User: My target is a UPF0033 domain-containing protein from Sulfolobaceae: MKVIKADGVCPMVVMDVFKEWNSLSEGQQEEILISTDWEAAALELEKWCKETGNEYEGYNKEGDRFNVKIRLVKKQLI

The starting binder is a nanobody: DVQLVESGGGLVQAGGSLRLSCAASGFISGFAIDYWGRQAPGKGREWVSGIIVSSGTIAYASSVKGRFTISRDNAKNTLYLQMNNLKPEDTALYYCARFLARGGVAYQYWGQGTQVTVSS

Where is the site?

Expert: It is a mostly helical target surface, including Met15, Phe18, Trp21, Trp48 and Glu51. All structures and outcomes here are computed predictions, not measurements. Numbering runs sequentially along each chain, without an antibody scheme, and replacements are always in the binder.

User: In CDR2, Thr57 rests against target Pro11 and Met12, and Ile58 grazes Met12. How does T57I/I58P look for binding?

Expert: Poor; predicted binding deteriorates sharply. No reliable pose emerges, though proline may distort the binder's backbone.

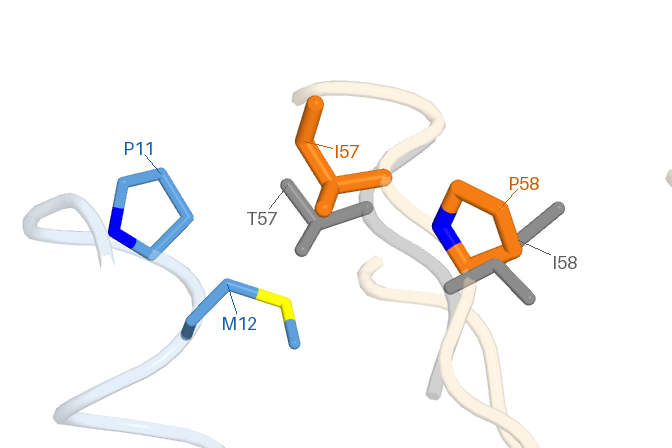
T57I/I58P near target Pro11 and Met12, with old side chains gray, new ones orange and target residues blue. These views use one predicted model apiece and draw its polar contacts as dashes; only those that persist from model to model count as bonds in the text.

User: Binder Phe31 contacts target Val14 and Trp48, while Gly103 skims target Glu51. Which binds more strongly, F31H/G103Y or the parent sequence?

Expert: Neither; they are predicted to be about equivalent. His31 lies against target Glu51, perhaps offsetting lost packing, and Tyr103 finds no lasting contact. The parent sequence stays unless a variant improves on it.

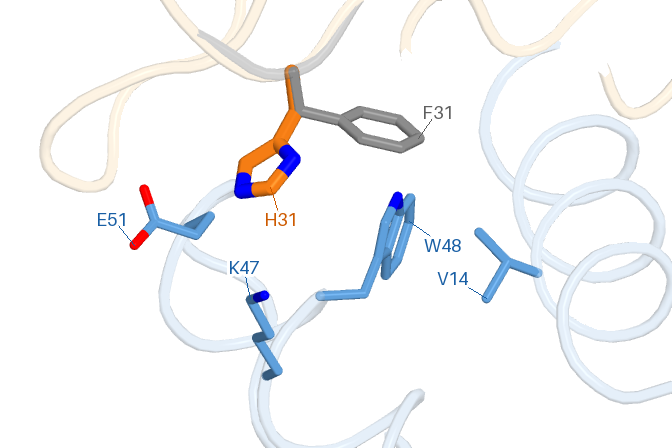
F31H among target Val14, Trp48 and Glu51.

User: Binder Ala32 has no stable contact, whereas Thr57 meets target Pro11 and Met12. Is A32S/T57S a gain or a loss?

Expert: Seemingly a loss, by prediction. The pose is uncertain, but threonine's methyl group may suit those nonpolar neighbors.

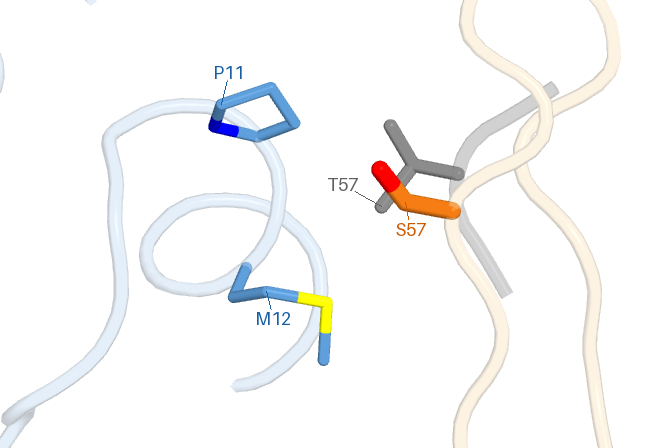
T57S beside target Pro11 and Met12.

User: Binder Ala59 brushes target Met12 and Met15; Phe99 in CDR3 presses on target Phe18, Trp21 and Thr52. Weaker or stronger with A59M/F99V?

Expert: Much weaker, as modelled, with no dependable pose. Valine is probably too small to cover that aromatic patch, although methionine could also interfere.

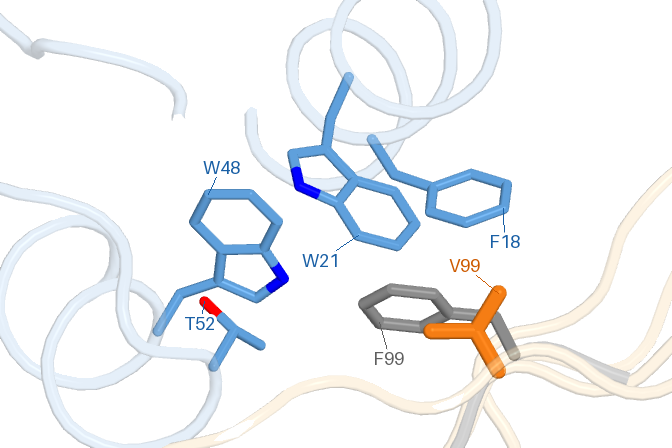
F99V among target Phe18, Trp21, Trp48 and Thr52.

User: Ile33 in CDR1 touches target Met15 and Phe18; Gly104 hydrogen-bonds to target Glu51 and Gly53, backbone to backbone. Would I33Y/G104H be expected to raise or lower binding?

Expert: Lower it greatly, most likely. The new contacts are unclear, but either larger side chain might crowd the interface.

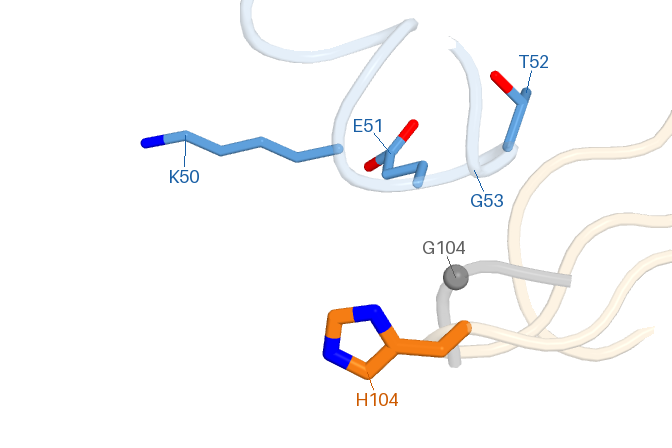
G104H laid onto the parent's pose, near target Glu51 and Gly53.

User: Binder Ile33 and Thr57 cover target Met15, Phe18, Pro11 and Met12 between them. Does I33L/T57I strengthen the hold?

Expert: No, predicted binding gets weaker, and the pose is unsettled. Both new residues are hydrophobic, so shape may matter as well as oiliness.

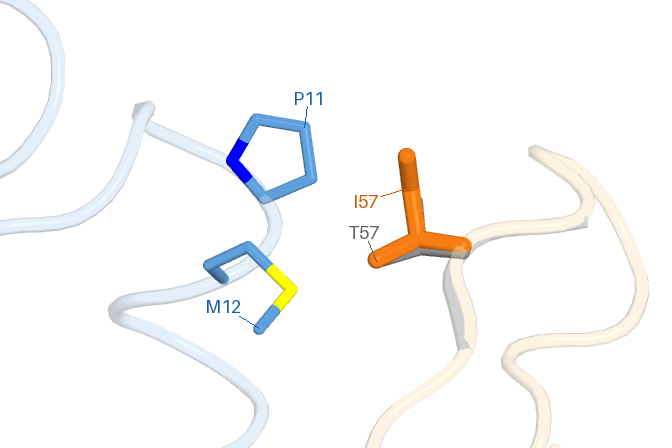
T57I beside target Pro11 and Met12.

User: Binder Phe99 covers the aromatic patch; Gln108 leans on target Trp21 and hydrogen-bonds to Asn22. How does F99V/Q108S look?

Expert: Poor; computed binding falls steeply. There is no trustworthy pose, but shortening both side chains plausibly uncovers target Trp21.

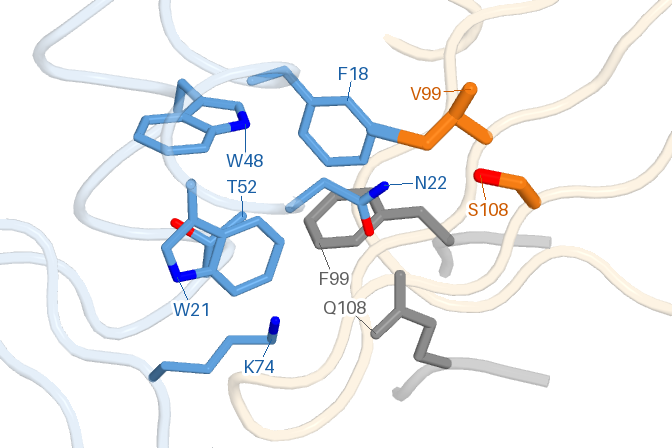
F99V/Q108S near target Phe18, Trp21 and Asn22.

User: In CDR2, Ser55 lacks a steady partner and Ile58 grazes target Met12. How does S55D/I58A rank against the parent sequence?

Expert: The variant is predicted to be stronger and becomes the parent sequence. Asp55 just reaches target Pro11, and Ala58 still grazes Met12. Such faint contacts don't explain the gain.

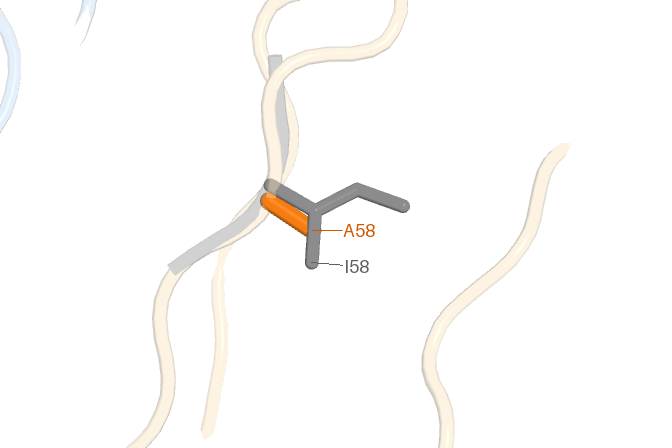
I58A, with no target residue close enough to draw.

User: Binder Tyr35 contacts target Phe18 and hydrogen-bonds to Asn22; Ile52 sits on target Pro11 and Met15. Is Y35F/I52Y a gain or a loss?

Expert: A large predicted loss. Phe35 touches both partners but cannot make the hydrogen bond. Tyr52 meets target Pro11 and Val14, leaving Met15, which binder Ala59 also stops packing against. Either the missing hydroxyl or the disturbed packing could be responsible.

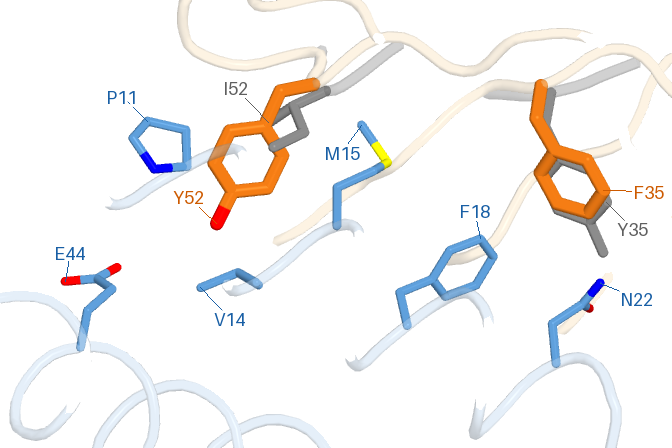
Y35F/I52Y near target Pro11, Val14, Met15, Phe18 and Asn22.

User: Binder Ile52 has those same partners, Pro11 and Met15, and Arg102 brushes target Glu51. Weaker or stronger with I52P/R102K?

Expert: Far weaker in the prediction, without a clear pose. Proline removes a backbone hydrogen-bond donor and may deform CDR2.

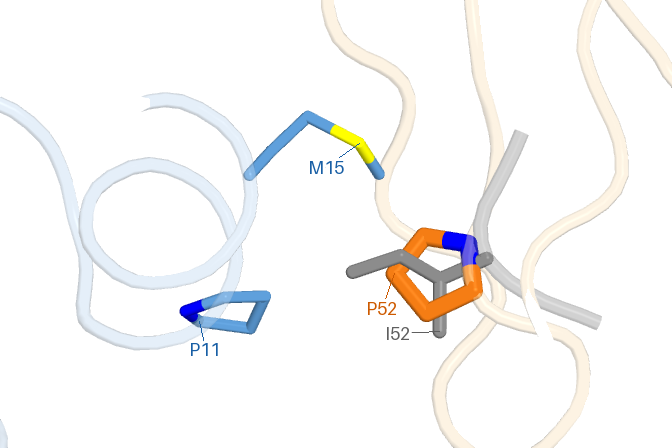
I52P beside target Pro11 and Met15.

User: Binder Ile33 contacts target Met15 and Phe18; Phe99 now spans target Phe18, Trp21, Trp48 and Thr52. Would I33W/F99T raise or lower binding?

Expert: It is expected to lower it substantially. Placement is uncertain; tryptophan may overfill one spot while threonine underfills the other.

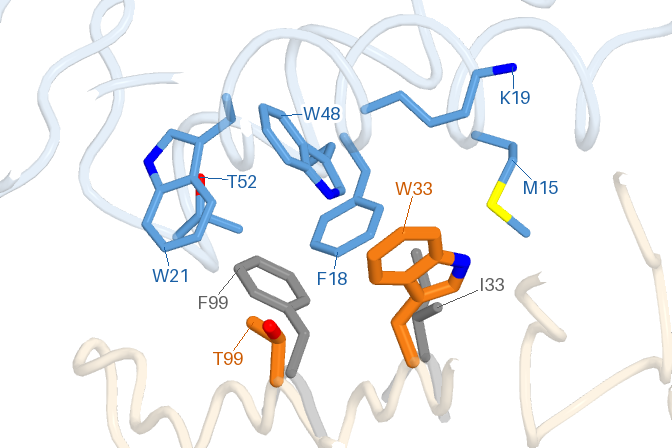
I33W/F99T laid onto the parent's pose, near target Met15, Phe18, Trp21 and Trp48.

User: Binder Phe31 rests on target Val14 and Trp48, and Asp55 skims target Pro11. Does F31Y/D55S strengthen the hold?

Expert: No, modelled binding gets much weaker, with no convincing pose. The added hydroxyl may fit badly against nonpolar residues, or Asp55 may matter more than its contact suggests.

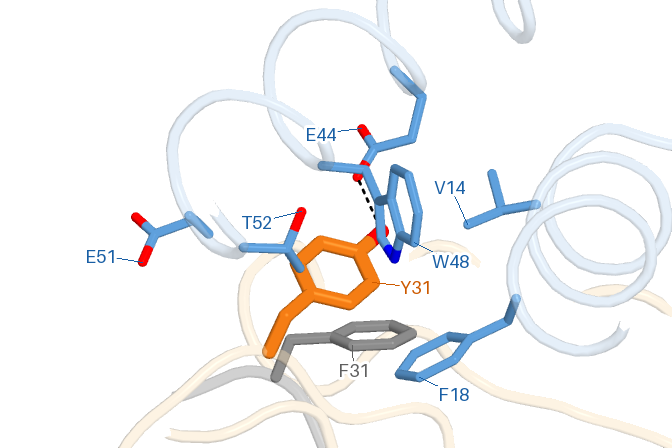
F31Y among target Val14, Phe18 and Trp48.

User: In CDR3, Ala101 lies against target Glu51 and Thr52, and Gly103 grazes Glu51. How does A101G/G103N look?

Expert: Promising: predicted binding improves, making this the parent sequence. Both new residues touch the target only lightly, but backbone hydrogen bonds appear from binder Arg102 to target Glu51 and from binder Gly104 to target Lys50. Glycine's flexibility may let the loop settle along the target's backbone.

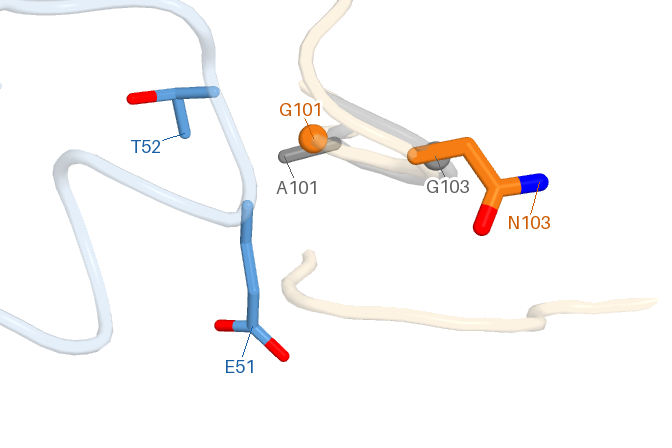
A101G/G103N beside target Glu51 and Thr52.

User: Binder Ala58 brushes target Met12, and Gly101 brushes target Glu51 and Thr52. Which is stronger, A58T/G101A or the parent sequence?

Expert: The parent sequence, by a wide predicted margin. Thr58 still brushes Met12, and Ala101 presses on Thr52. However, binder Arg102 and Ala106 lose their backbone bonds to target Glu51 and Thr52, and binder Phe99 leaves target Trp48. The restored methyl may displace CDR3, though its effect isn't isolated.

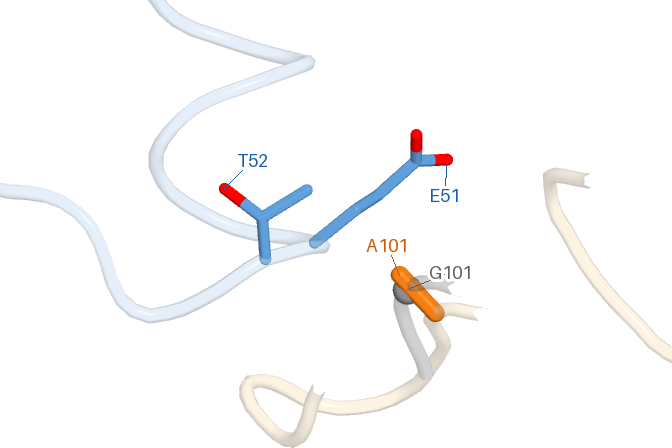
G101A beside target Glu51 and Thr52.

User: Binder Gly101 sits lightly on target Glu51 and Thr52, and Val105 shares a backbone hydrogen bond with Glu51. Is G101Y/V105Y a gain or a loss?

Expert: Seemingly a heavy loss in computed binding. No firm pose results, but bulky rings could keep the backbones apart.

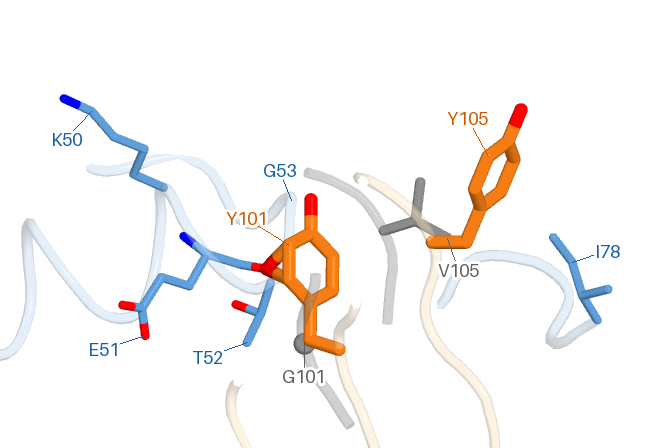
G101Y/V105Y near target Lys50, Glu51, Thr52 and Gly53.

User: Binder Ala58 and Asn103 just reach target Met12 and Glu51, respectively. Weaker or stronger with A58I/N103K?

Expert: Neither, as predicted, so the parent sequence stays. Ile58 grazes target Met12, Lys103 grazes target Lys50 and Glu51, and binder Ile52 loses its packing with target Pro11. Both replaced positions seem fairly tolerant, hinting that binder Asp55 and Gly101 mattered more in the earlier gains.

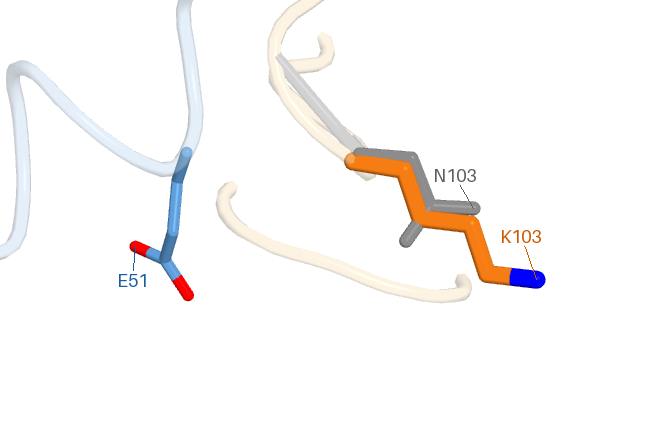
N103K beside target Glu51.

User: Binder Gly50 skims target Met15, and Arg102 bonds through its backbone to target Glu51. Would G50Y/R102K raise or lower binding?

Expert: Lower it markedly, the prediction says, leaving the pose unresolved. Tyrosine may lack room, but R102K appears in both this and an earlier losing variant, so it could contribute.

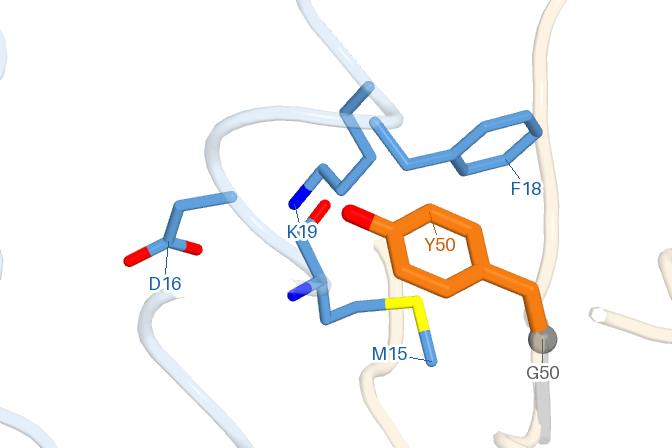
G50Y laid onto the parent's pose, near target Met15, Phe18 and Lys19.

User: Binder Gly101 and Asn103 both brush target Glu51, and Gly101 also reaches Thr52. Does G101R/N103D strengthen the hold?

Expert: No, expected binding gets far weaker. Without a credible pose the cause is uncertain, but a side chain at binder position 101 may again obstruct the loop.

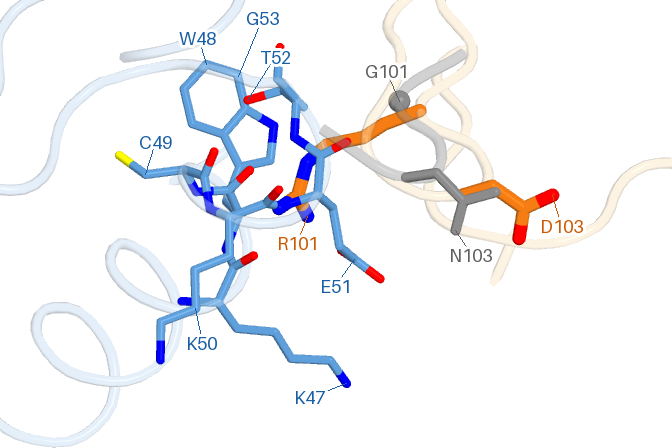
G101R/N103D near target Trp48, Lys50, Glu51 and Thr52.

User: Which design is best overall?

Expert: The one carrying S55D/I58A/A101G/G103N: DVQLVESGGGLVQAGGSLRLSCAASGFISGFAIDYWGRQAPGKGREWVSGIIVSDGTAAYASSVKGRFTISRDNAKNTLYLQMNNLKPEDTALYYCARFLGRNGVAYQYWGQGTQVTVSS

It is predicted to bind far better than the start, with moderate confidence in its interface.

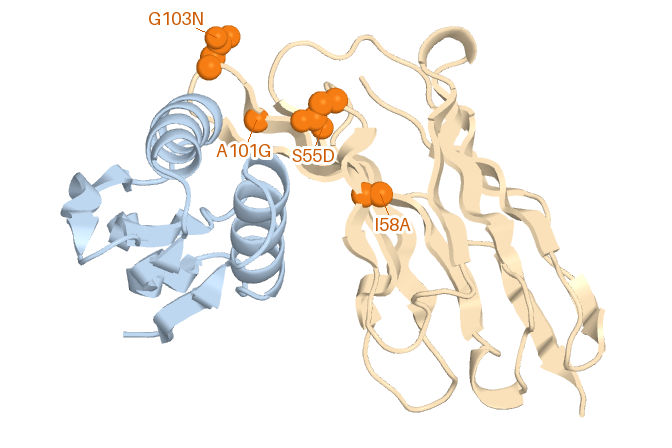
The final complex, target pale blue and binder pale orange, with side chains that differ from the start as orange spheres.

User: What does this target want from a binder?

Expert: The predictions favor closely fitted hydrophobic side chains on the helices. Binder Phe99 covers target Phe18, Trp21 and Trp48, with binder Phe31 alongside on Val14 and Trp48. The binder's smaller Ile33, Ile52, Thr57 and Ala59 cover target Pro11, Met12 and Met15, while its Tyr35 and Gln108 supply hydrogen bonds to target Asn22.

They also favor a CDR3 whose backbone bonds to target Lys50, Glu51 and Thr52, with glycine at binder positions 101 and 104. Asp55 seems worth keeping, and positions 58 and 103 allow some variety.

Because replacements come in pairs, individual blame is tentative. Still, the predictions argue against shrinking binder Phe99, putting proline in CDR2, adding large rings at 33, 50 or 52, or giving position 101 a side chain.